Biochemist: The target is an OB-fold domain-containing protein from Gammaproteobacteria, possibly just one domain of it: MKKVIFLFATLALPLTATAAQGGYTGPNETQGASATVAQAMQAKDDTRVTLTGHIIASLGDEDYRFKDSTGEMIVEIDNHLWGDQQVGPETQVTLMGEVDKDLNGTTVDVDSVQIGQ

The starting design is a 93-residue minibinder: SEEEEALELYEKVAEQVKQKIAKIYRWYDEGNPEKALKMVYRAVLLVETYRSKIENYPEAYKKWKKLLKIAKEVLKKFEKLYEEYLKREAENQ

Modelled complex:
């Protein structure tokens, strides 16, 4: 009972940093640290990461298999995030997102896709 | 004991569901209703995955059933919010 109340009462979320800082072109400290797949698979829930590698298969429902030199993992990429970019399995991409870890496994929920490093 | 292990498993699941619910609301508020709804499905799946390890232990199962009801209530809320989002998008086209 008390745990339920906590879940609903804590949704005034201060963690929504406005990513848009109009006019500033310098480094963005909300960007996650560069990580390998192996590192992302061991990271804590909600850790922001930047991954570089290849998207080697679509798994349906906006899930994809992503690969780098350290392994493979599932990433979730909403359809609109592709923009008009053309990405195939040979295209190197840089993904930014956050780790979602639970007892069932670990994925990265992507919020940015860029071709290249 | 097995009963204590079932309660510990319930508490891990409940804490992770709490964390997912916070994420669900955050993503909705940030204008990502599709990511929010997908996370609700992950939260319900997380609860259902461990039913068989909890249901034979009465104290844990009583708490687990309450958690499942909460997750399903969140699901109904965000399914409705997503339907409303789709209607607004169709009207704006």
């Amino acid at each position: 009972m008390k745990k339920v109340i906590f879940l609903f009462a804590t949704l005034a979320l201060p963690l929504t940093a406005t990513a848009a800082q109009g006019g500033y072109t310098g480094p963005n400290e909300t960007q996650g640290a560069s990580a390998t797949v192996a590192q992302a698979m061991q990271a804590k829930d909600d850790t922001r990461v930047t991954l570089t590698g290849h998207i080697i298969a679509s798994l349906g429902d906006e899930d994809y298999r992503f690969k780098d030199s350290t392994g493979e993992m599932i990433v979730e990429i909403d359809n609109h995030l592709w923009g008009d970019q053309q990405v195939g399995p040979e295209t190197q991409v840089t993904l930014m997102g956050e780790v979602d870890k639970d007892l069932n496994g670990t994925t990265v929920d992507v919020d940015s896709v860029q071709i290249g490093q | 004991s097995e009963e204590e292990e079932a309660l510990e498993l319930y508490e891990k699941v409940a804490e992770q569901v709490k964390q997912k619910i916070a994420k669900i609301y955050r993503w909705y508020d940030e204008g990502n209703p599709e990511k929010a709804l997908k996370m609700v499905y992950r939260a319900v799946l997380l609860v259902e995955t461990y039913r068989s390890k909890i249901e034979n232990y009465p104290e844990a199962y009583k708490k687990w059933k309450k958690l499942l009801k909460i997750a399903k209530e969140v699901l109904k809320k965000f399914e409705k919010l997503y339907e409303e989002y789709l209607k607004r998008e169709a009207e704006n086209q």

What does the site look like?

Structural biologist: Every structure and outcome here comes from prediction, with no binding measurements behind it. The target presents acidic strands carrying Glu76, Glu98, Asp100, Asp102 and Asp109, beside a loop bearing Leu103 and Asn104. The binder meets the acids with Lys20, Lys23 and Arg26 on helix 1 and Lys35, Lys38 and Arg42 on helix 2, while its Gln16, Thr49 and Tyr50 reach the loop. Each variant is compared with the parent sequence, meaning the best design so far.

Biochemist: With L46E, does the binder become less sticky toward the target?

Structural biologist: Yes, it is predicted to be far less sticky. Leu46, on binder helix 2, rests against target Asp102, and the variant has no reliable pose. Glutamate probably replaces that packing with repulsion between two acids.

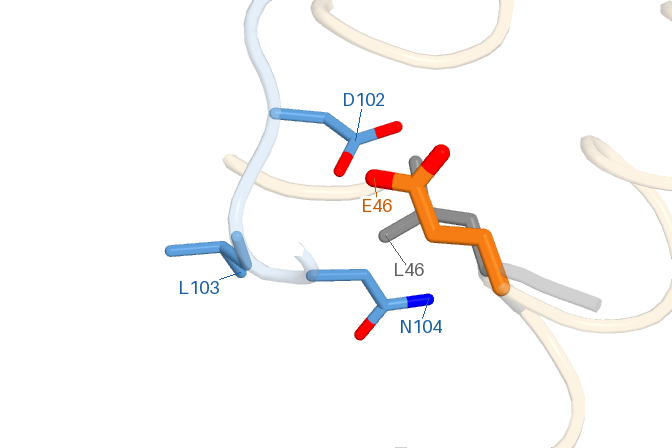
L46E is shown near target Asp102, Leu103 and Asn104, with the old side chain gray, the new one orange and target residues blue. In every panel, a dashed line is a polar contact in that particular model; only those that persist from model to model count as bonds in the text.

Biochemist: If the parent sequence acquires R26V+R42N, which way does binding move?

Structural biologist: Sharply downward, the prediction says. Binder Arg26 forms a salt bridge with target Glu98, as binder Arg42 does with target Asp100 and Asp109. Neutral replacements cannot balance those acids, which may explain why no dependable complex emerges, though neither mutation is isolated.

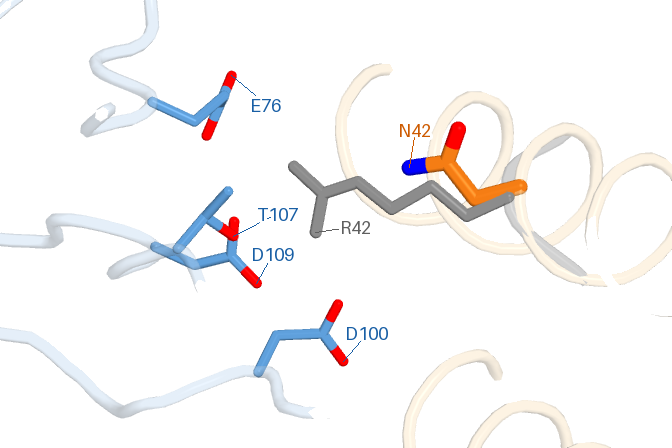
R42N is shown with target Glu76, Asp100 and Asp109.

Biochemist: Suppose I introduce Y10F+E30Q+L46Y. What happens to binding?

Structural biologist: Predicted binding decreases greatly, and the binder's placement becomes uncertain. Its Tyr10 and Glu30, on helix 1, make no lasting target contact. Suspicion therefore falls on L46Y, whose ring may fit poorly against target Asp102, but the others could contribute.

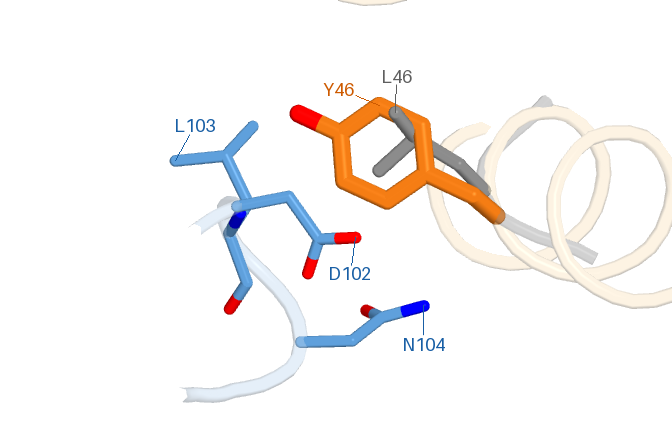
L46Y is shown with target Asp102, Leu103 and Asn104.

Biochemist: Does Q16T+Q19R+K38H make this a weaker binder?

Structural biologist: Yes, weaker in the prediction, with no clear pose. Binder Gln16 touches target Asp102 and hydrogen-bonds to the Leu103 backbone, while binder Gln19 only grazes target Asp45. Binder Lys38 pairs with target Glu62 and Glu76. Threonine may lack the reach and histidine the charge to keep those interactions.

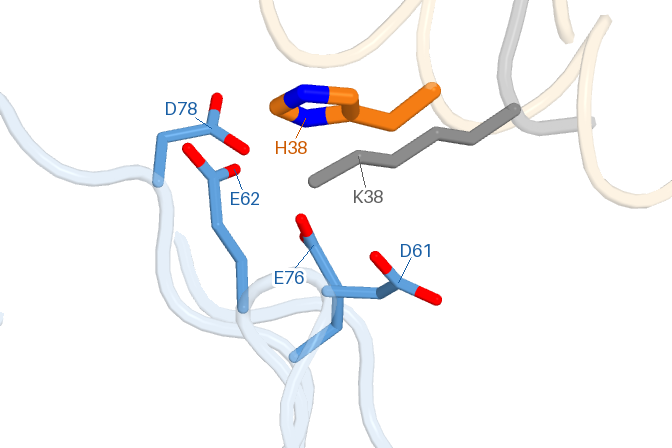
K38H is shown with target Asp61, Glu62, Glu76 and Asp78.

Biochemist: How does binding shift, if at all, with Y25V+R26W?

Structural biologist: Computed binding shifts far downward. Tryptophan cannot reproduce the salt bridge from binder Arg26 to target Glu98. The binder's neighboring Tyr25 has no regular target contact, but valine there might destabilize helix 1. Without a trustworthy pose, both explanations remain inferences.

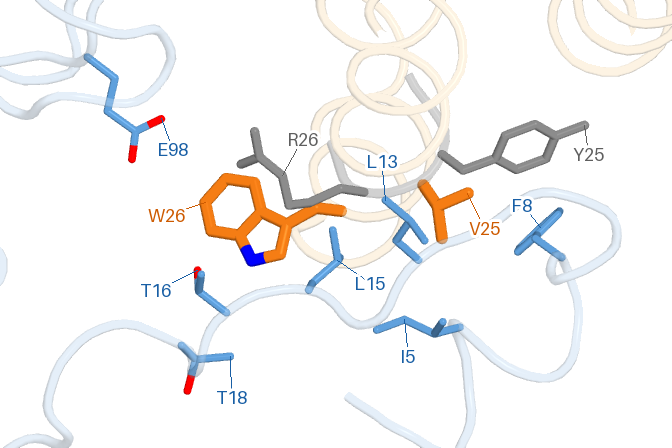
Y25V+R26W is shown with target residues including Phe8, Leu13, Leu15 and Glu98.

Biochemist: Does A22L+L46R+Y50K hurt binding?

Structural biologist: Yes, it hurts predicted binding badly and leaves the pose unresolved. Binder Ala22 has no consistent target partner, but binder Leu46 and Tyr50 lie against target Asp102 and Leu103, respectively. Extra positive charge apparently cannot replace that packing, even on an acidic target.

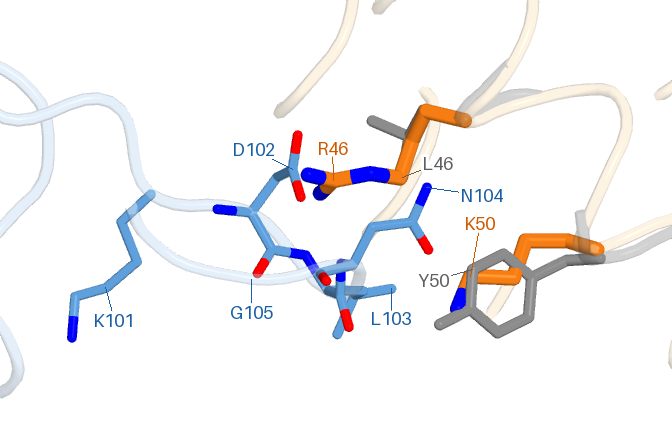
L46R+Y50K is shown with target Asp102, Leu103 and Asn104.

Biochemist: Is the binder less sticky with L9E+E11I+R42K?

Structural biologist: Yes, it is expected to be less sticky, and its placement is doubtful. On binder helix 1, Leu9 brushes target Leu103 and Glu11 holds no contact. Lysine keeps the charge of binder Arg42 but may span target Asp100 and Asp109 less well than arginine's broad guanidinium group. The accompanying mutations prevent a firm assignment.

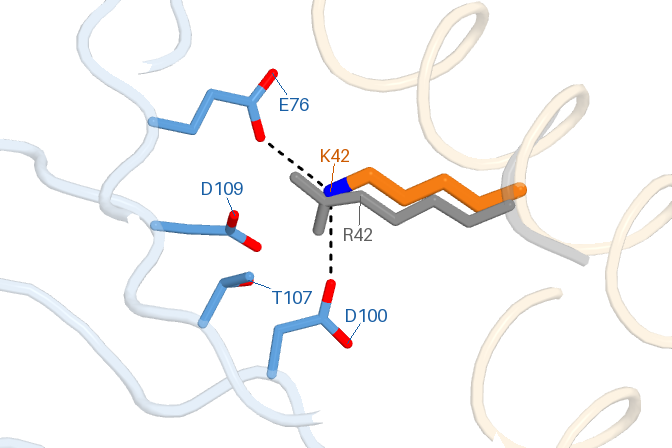
R42K is shown with target Glu76, Asp100 and Asp109.

Biochemist: Imagine the parent sequence gains Y10H+K35Q. Where does binding go?

Structural biologist: Far downward, by prediction, with no settled pose. Binder Lys35 forms salt bridges with target Glu76 and Asp78 and hydrogen-bonds to the target's Val110 backbone. Losing its charge is a plausible cause, although changing binder Tyr10 could matter indirectly.

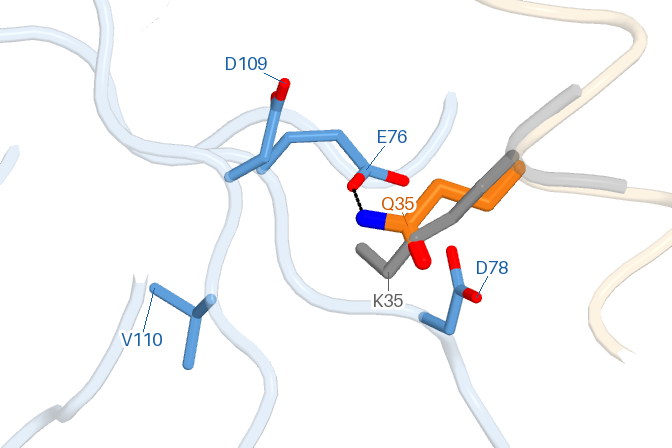
K35Q is shown with target Glu76, Asp78, Asp109 and Val110.

Biochemist: What happens if I introduce M39E+L46Y?

Structural biologist: Modelled binding decreases steeply, and no convincing complex forms. Met39, on binder helix 2, lies against target Asp100, where glutamate would probably be repelled. L46Y also appears in an earlier unfavorable variant, so M39E cannot take sole blame.

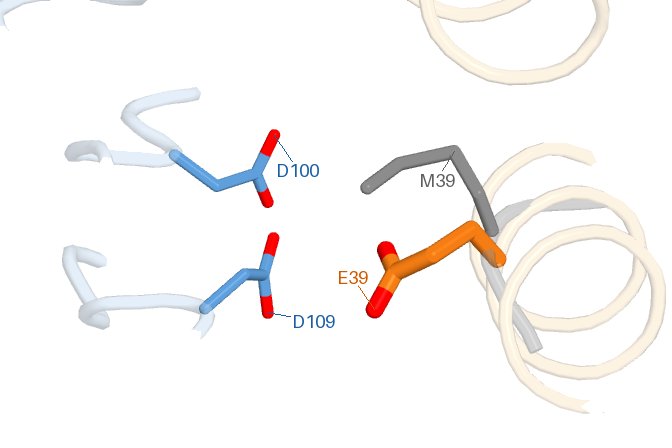
M39E is shown with target Asp100 and Asp109.

Biochemist: Might Y41K make this a weaker binder?

Structural biologist: Not weaker; it is predicted to be stronger, and becomes the parent sequence. Neither side chain at this helix 2 position steadily touches the target. Elsewhere, binder Lys38 gains a salt bridge with target Asp61, and binder Trp27 loses its packing against target Asp109. Added positive charge may suit the acidic surface, but the contacts offer no direct explanation.

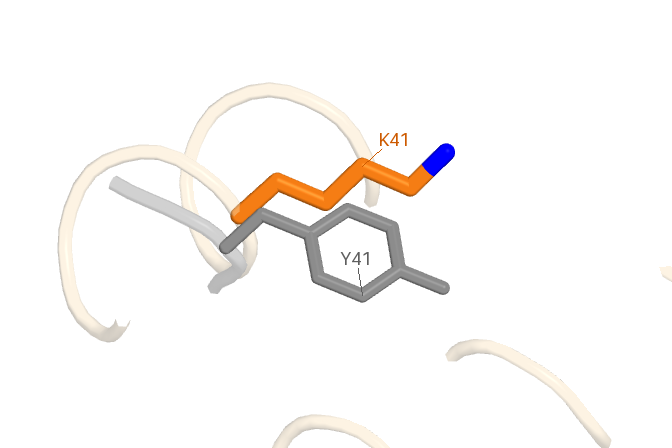
Y41K is shown with no target residue close enough to draw.

Biochemist: Can you tell me how binding shifts with T49H?

Structural biologist: It shifts strongly downward in the prediction. Thr49, on binder helix 2, sits against target Asn104 and hydrogen-bonds to it. The variant cannot be placed reliably, suggesting that a bulky ring fits poorly where a small hydroxyl-bearing side chain serves.

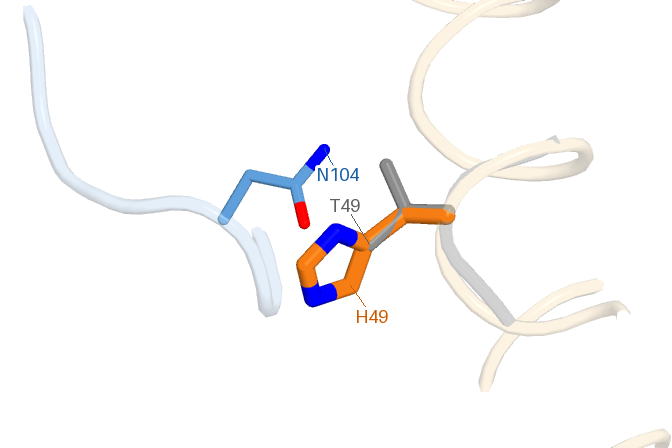
T49H is shown with target Asn104.

Biochemist: Does Q16N+K20H+K23S hurt binding?

Structural biologist: Yes, predicted binding suffers severely, and the pose is uncertain. Binder Lys20 pairs with target Asp100 and Asp102, and binder Lys23 with target Asp45, Asp46 and Asp100. Shorter, largely neutral replacements probably leave those acids poorly compensated, while binder Asn16 may fall short of the target's Leu103 backbone.

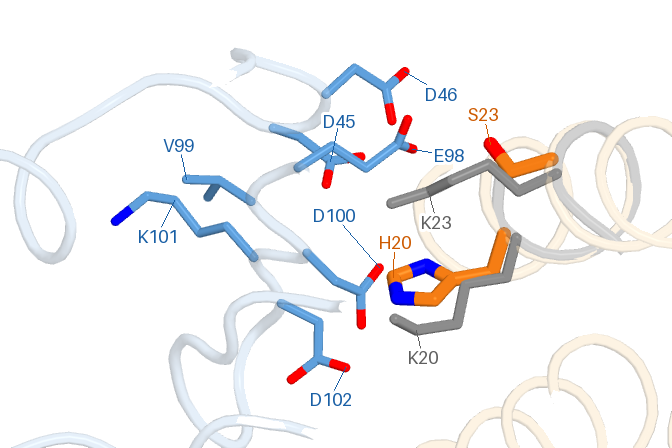
K20H+K23S is shown with target Asp45, Asp46, Asp100 and Asp102.

Biochemist: With K12I+Y61W, does the binder become less sticky?

Structural biologist: No, it is predicted to become stickier, and both mutations join the parent sequence. On binder helix 1, Lys12 only skims target Leu103, whereas Ile12 packs against it, a natural hydrophobic pairing. Binder Trp27 also regains contact with target Asp109. Position 61, on binder helix 3, has no stable target contact before or after, so Ile12 is the likelier contributor, though it is not isolated.

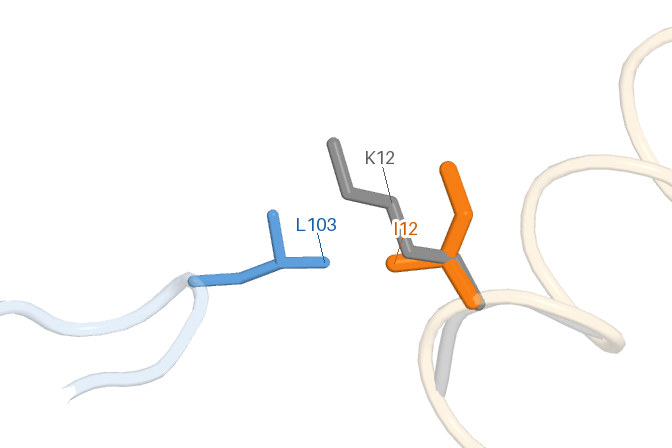
K12I is shown with target Leu103.

Biochemist: If the parent sequence acquires Y50F, which way does binding move?

Structural biologist: Probably nowhere; predicted binding stays about flat, and the binder keeps Tyr50. Phenylalanine gives up hydrogen bonds to the target's Leu103 backbone and Asn104 but still leans on Leu103. The ring therefore seems more important than its hydroxyl.

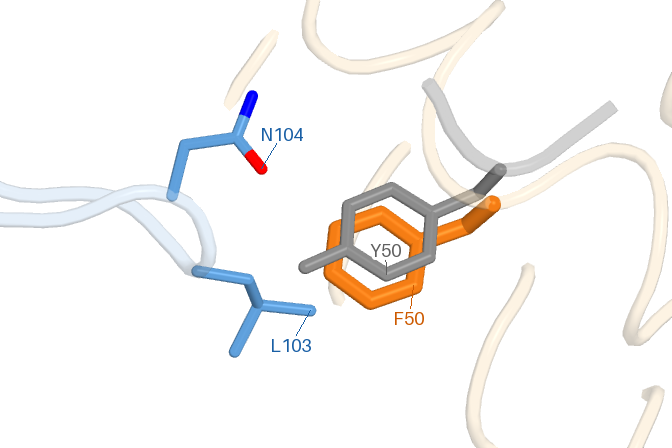
Y50F is shown with target Leu103 and Asn104.

Biochemist: Say I introduce L45F. What happens to binding?

Structural biologist: Computed binding stays roughly put, so the mutation is not kept. On binder helix 2, Leu45 scarcely reaches target Asn104, while phenylalanine rests against it. Meanwhile, binder Glu34 loses a hydrogen bond to target His80. These changes may cancel, or both may be minor.

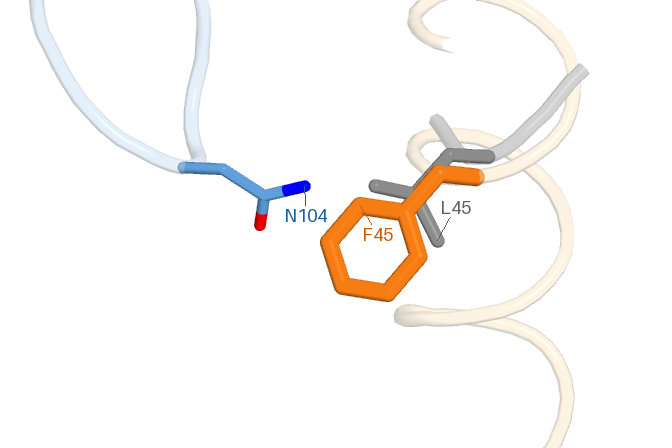
L45F is shown with target Asn104.

Biochemist: I wonder whether E84A makes this a weaker binder.

Structural biologist: Not weaker, just about equivalent in the prediction, and the parent sequence stands. Neither glutamate nor alanine at this position on binder helix 3 engages the target, which fits the lack of effect.

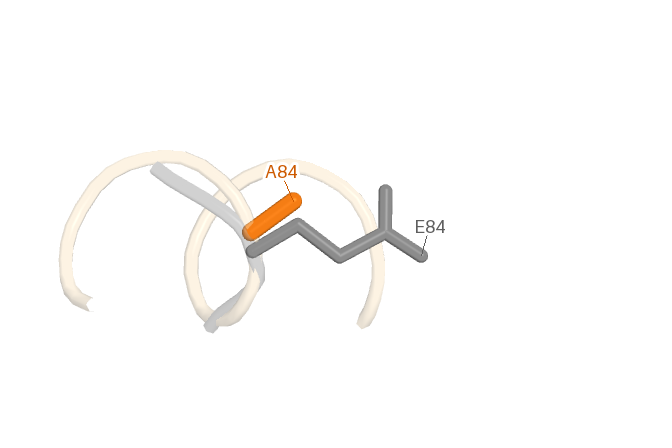
E84A is shown with no target residue close enough to draw.

Biochemist: How does binding shift, if at all, with L46R alone?

Structural biologist: Predicted binding shifts far downward, with no credible pose. Arginine might seem a good partner for target Asp102, yet acidic, basic and aromatic replacements of binder Leu46 all fare poorly, the aromatic one only in combinations. Leucine's size and nonpolar shape probably matter more here than charge pairing.

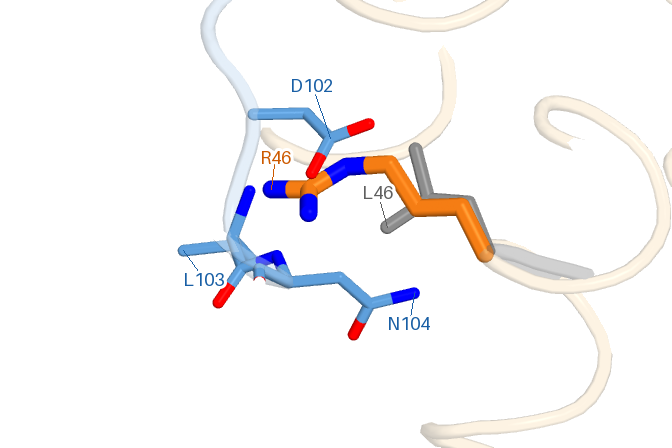
L46R is shown with target Asp102, Leu103 and Asn104.

Biochemist: Does K18E+W27Y+E34K hurt binding?

Structural biologist: No, it helps predicted binding, and all three mutations are kept. Binder Trp27 lies against target Glu98 and Asp109, whereas Tyr27 hydrogen-bonds to them. Binder Glu34 sits near the like charge of target Asp78, whereas Lys34 makes a salt bridge with target Glu62. Binder position 18 has no persistent contact either way. The pose shifts, and binder Lys35 leaves target Asp78 to rest against Asp109. Better polar matching plausibly explains the gain, but individual contributions cannot be separated.

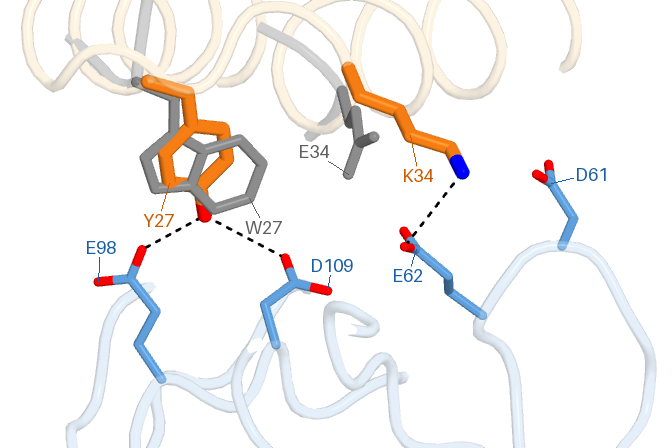
W27Y+E34K is shown with target Asp61, Glu62, Glu98 and Asp109.

Biochemist: Which design is best overall?

Structural biologist: The one carrying K12I+K18E+W27Y+E34K+Y41K+Y61W. It is predicted to bind far better than the start, with a confidently modelled interface: SEEEEALELYEIVAEQVEQKIAKIYRYYDEGNPKKALKMVKRAVLLVETYRSKIENYPEAWKKWKKLLKIAKEVLKKFEKLYEEYLKREAENQ

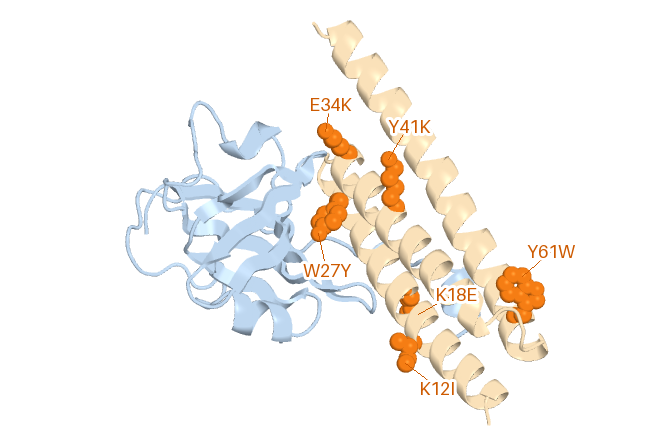
The whole final complex is shown with the target pale blue, the binder pale orange and side chains that differ from the start as orange spheres.

Biochemist: So what does this target want from a binder?

Structural biologist: The predictions favor long, positively charged side chains facing its acids: binder Lys20, Lys23, Arg26, Lys34, Lys35, Lys38 and Arg42, with Tyr27 adding hydrogen bonds. They also favor close packing, with binder Met39 on target Asp100, binder Leu46 on target Asp102, and binder Ile12 and an aromatic ring at position 50 around target Leu103. Binder Gln16 and the small Thr49 supply hydrogen bonds to that same target loop.

The clearest evidence is for keeping binder Leu46 and Thr49, since most other interface positions change only in combinations. Lysine is favored over tyrosine at binder position 41, while positions 45 and 84 tolerate the mutations tried. The predictions argue against neutralizing the basic face, placing acids opposite target acids, putting a bulky ring at position 49, or trading the binder's Leu46 for a charge of either sign.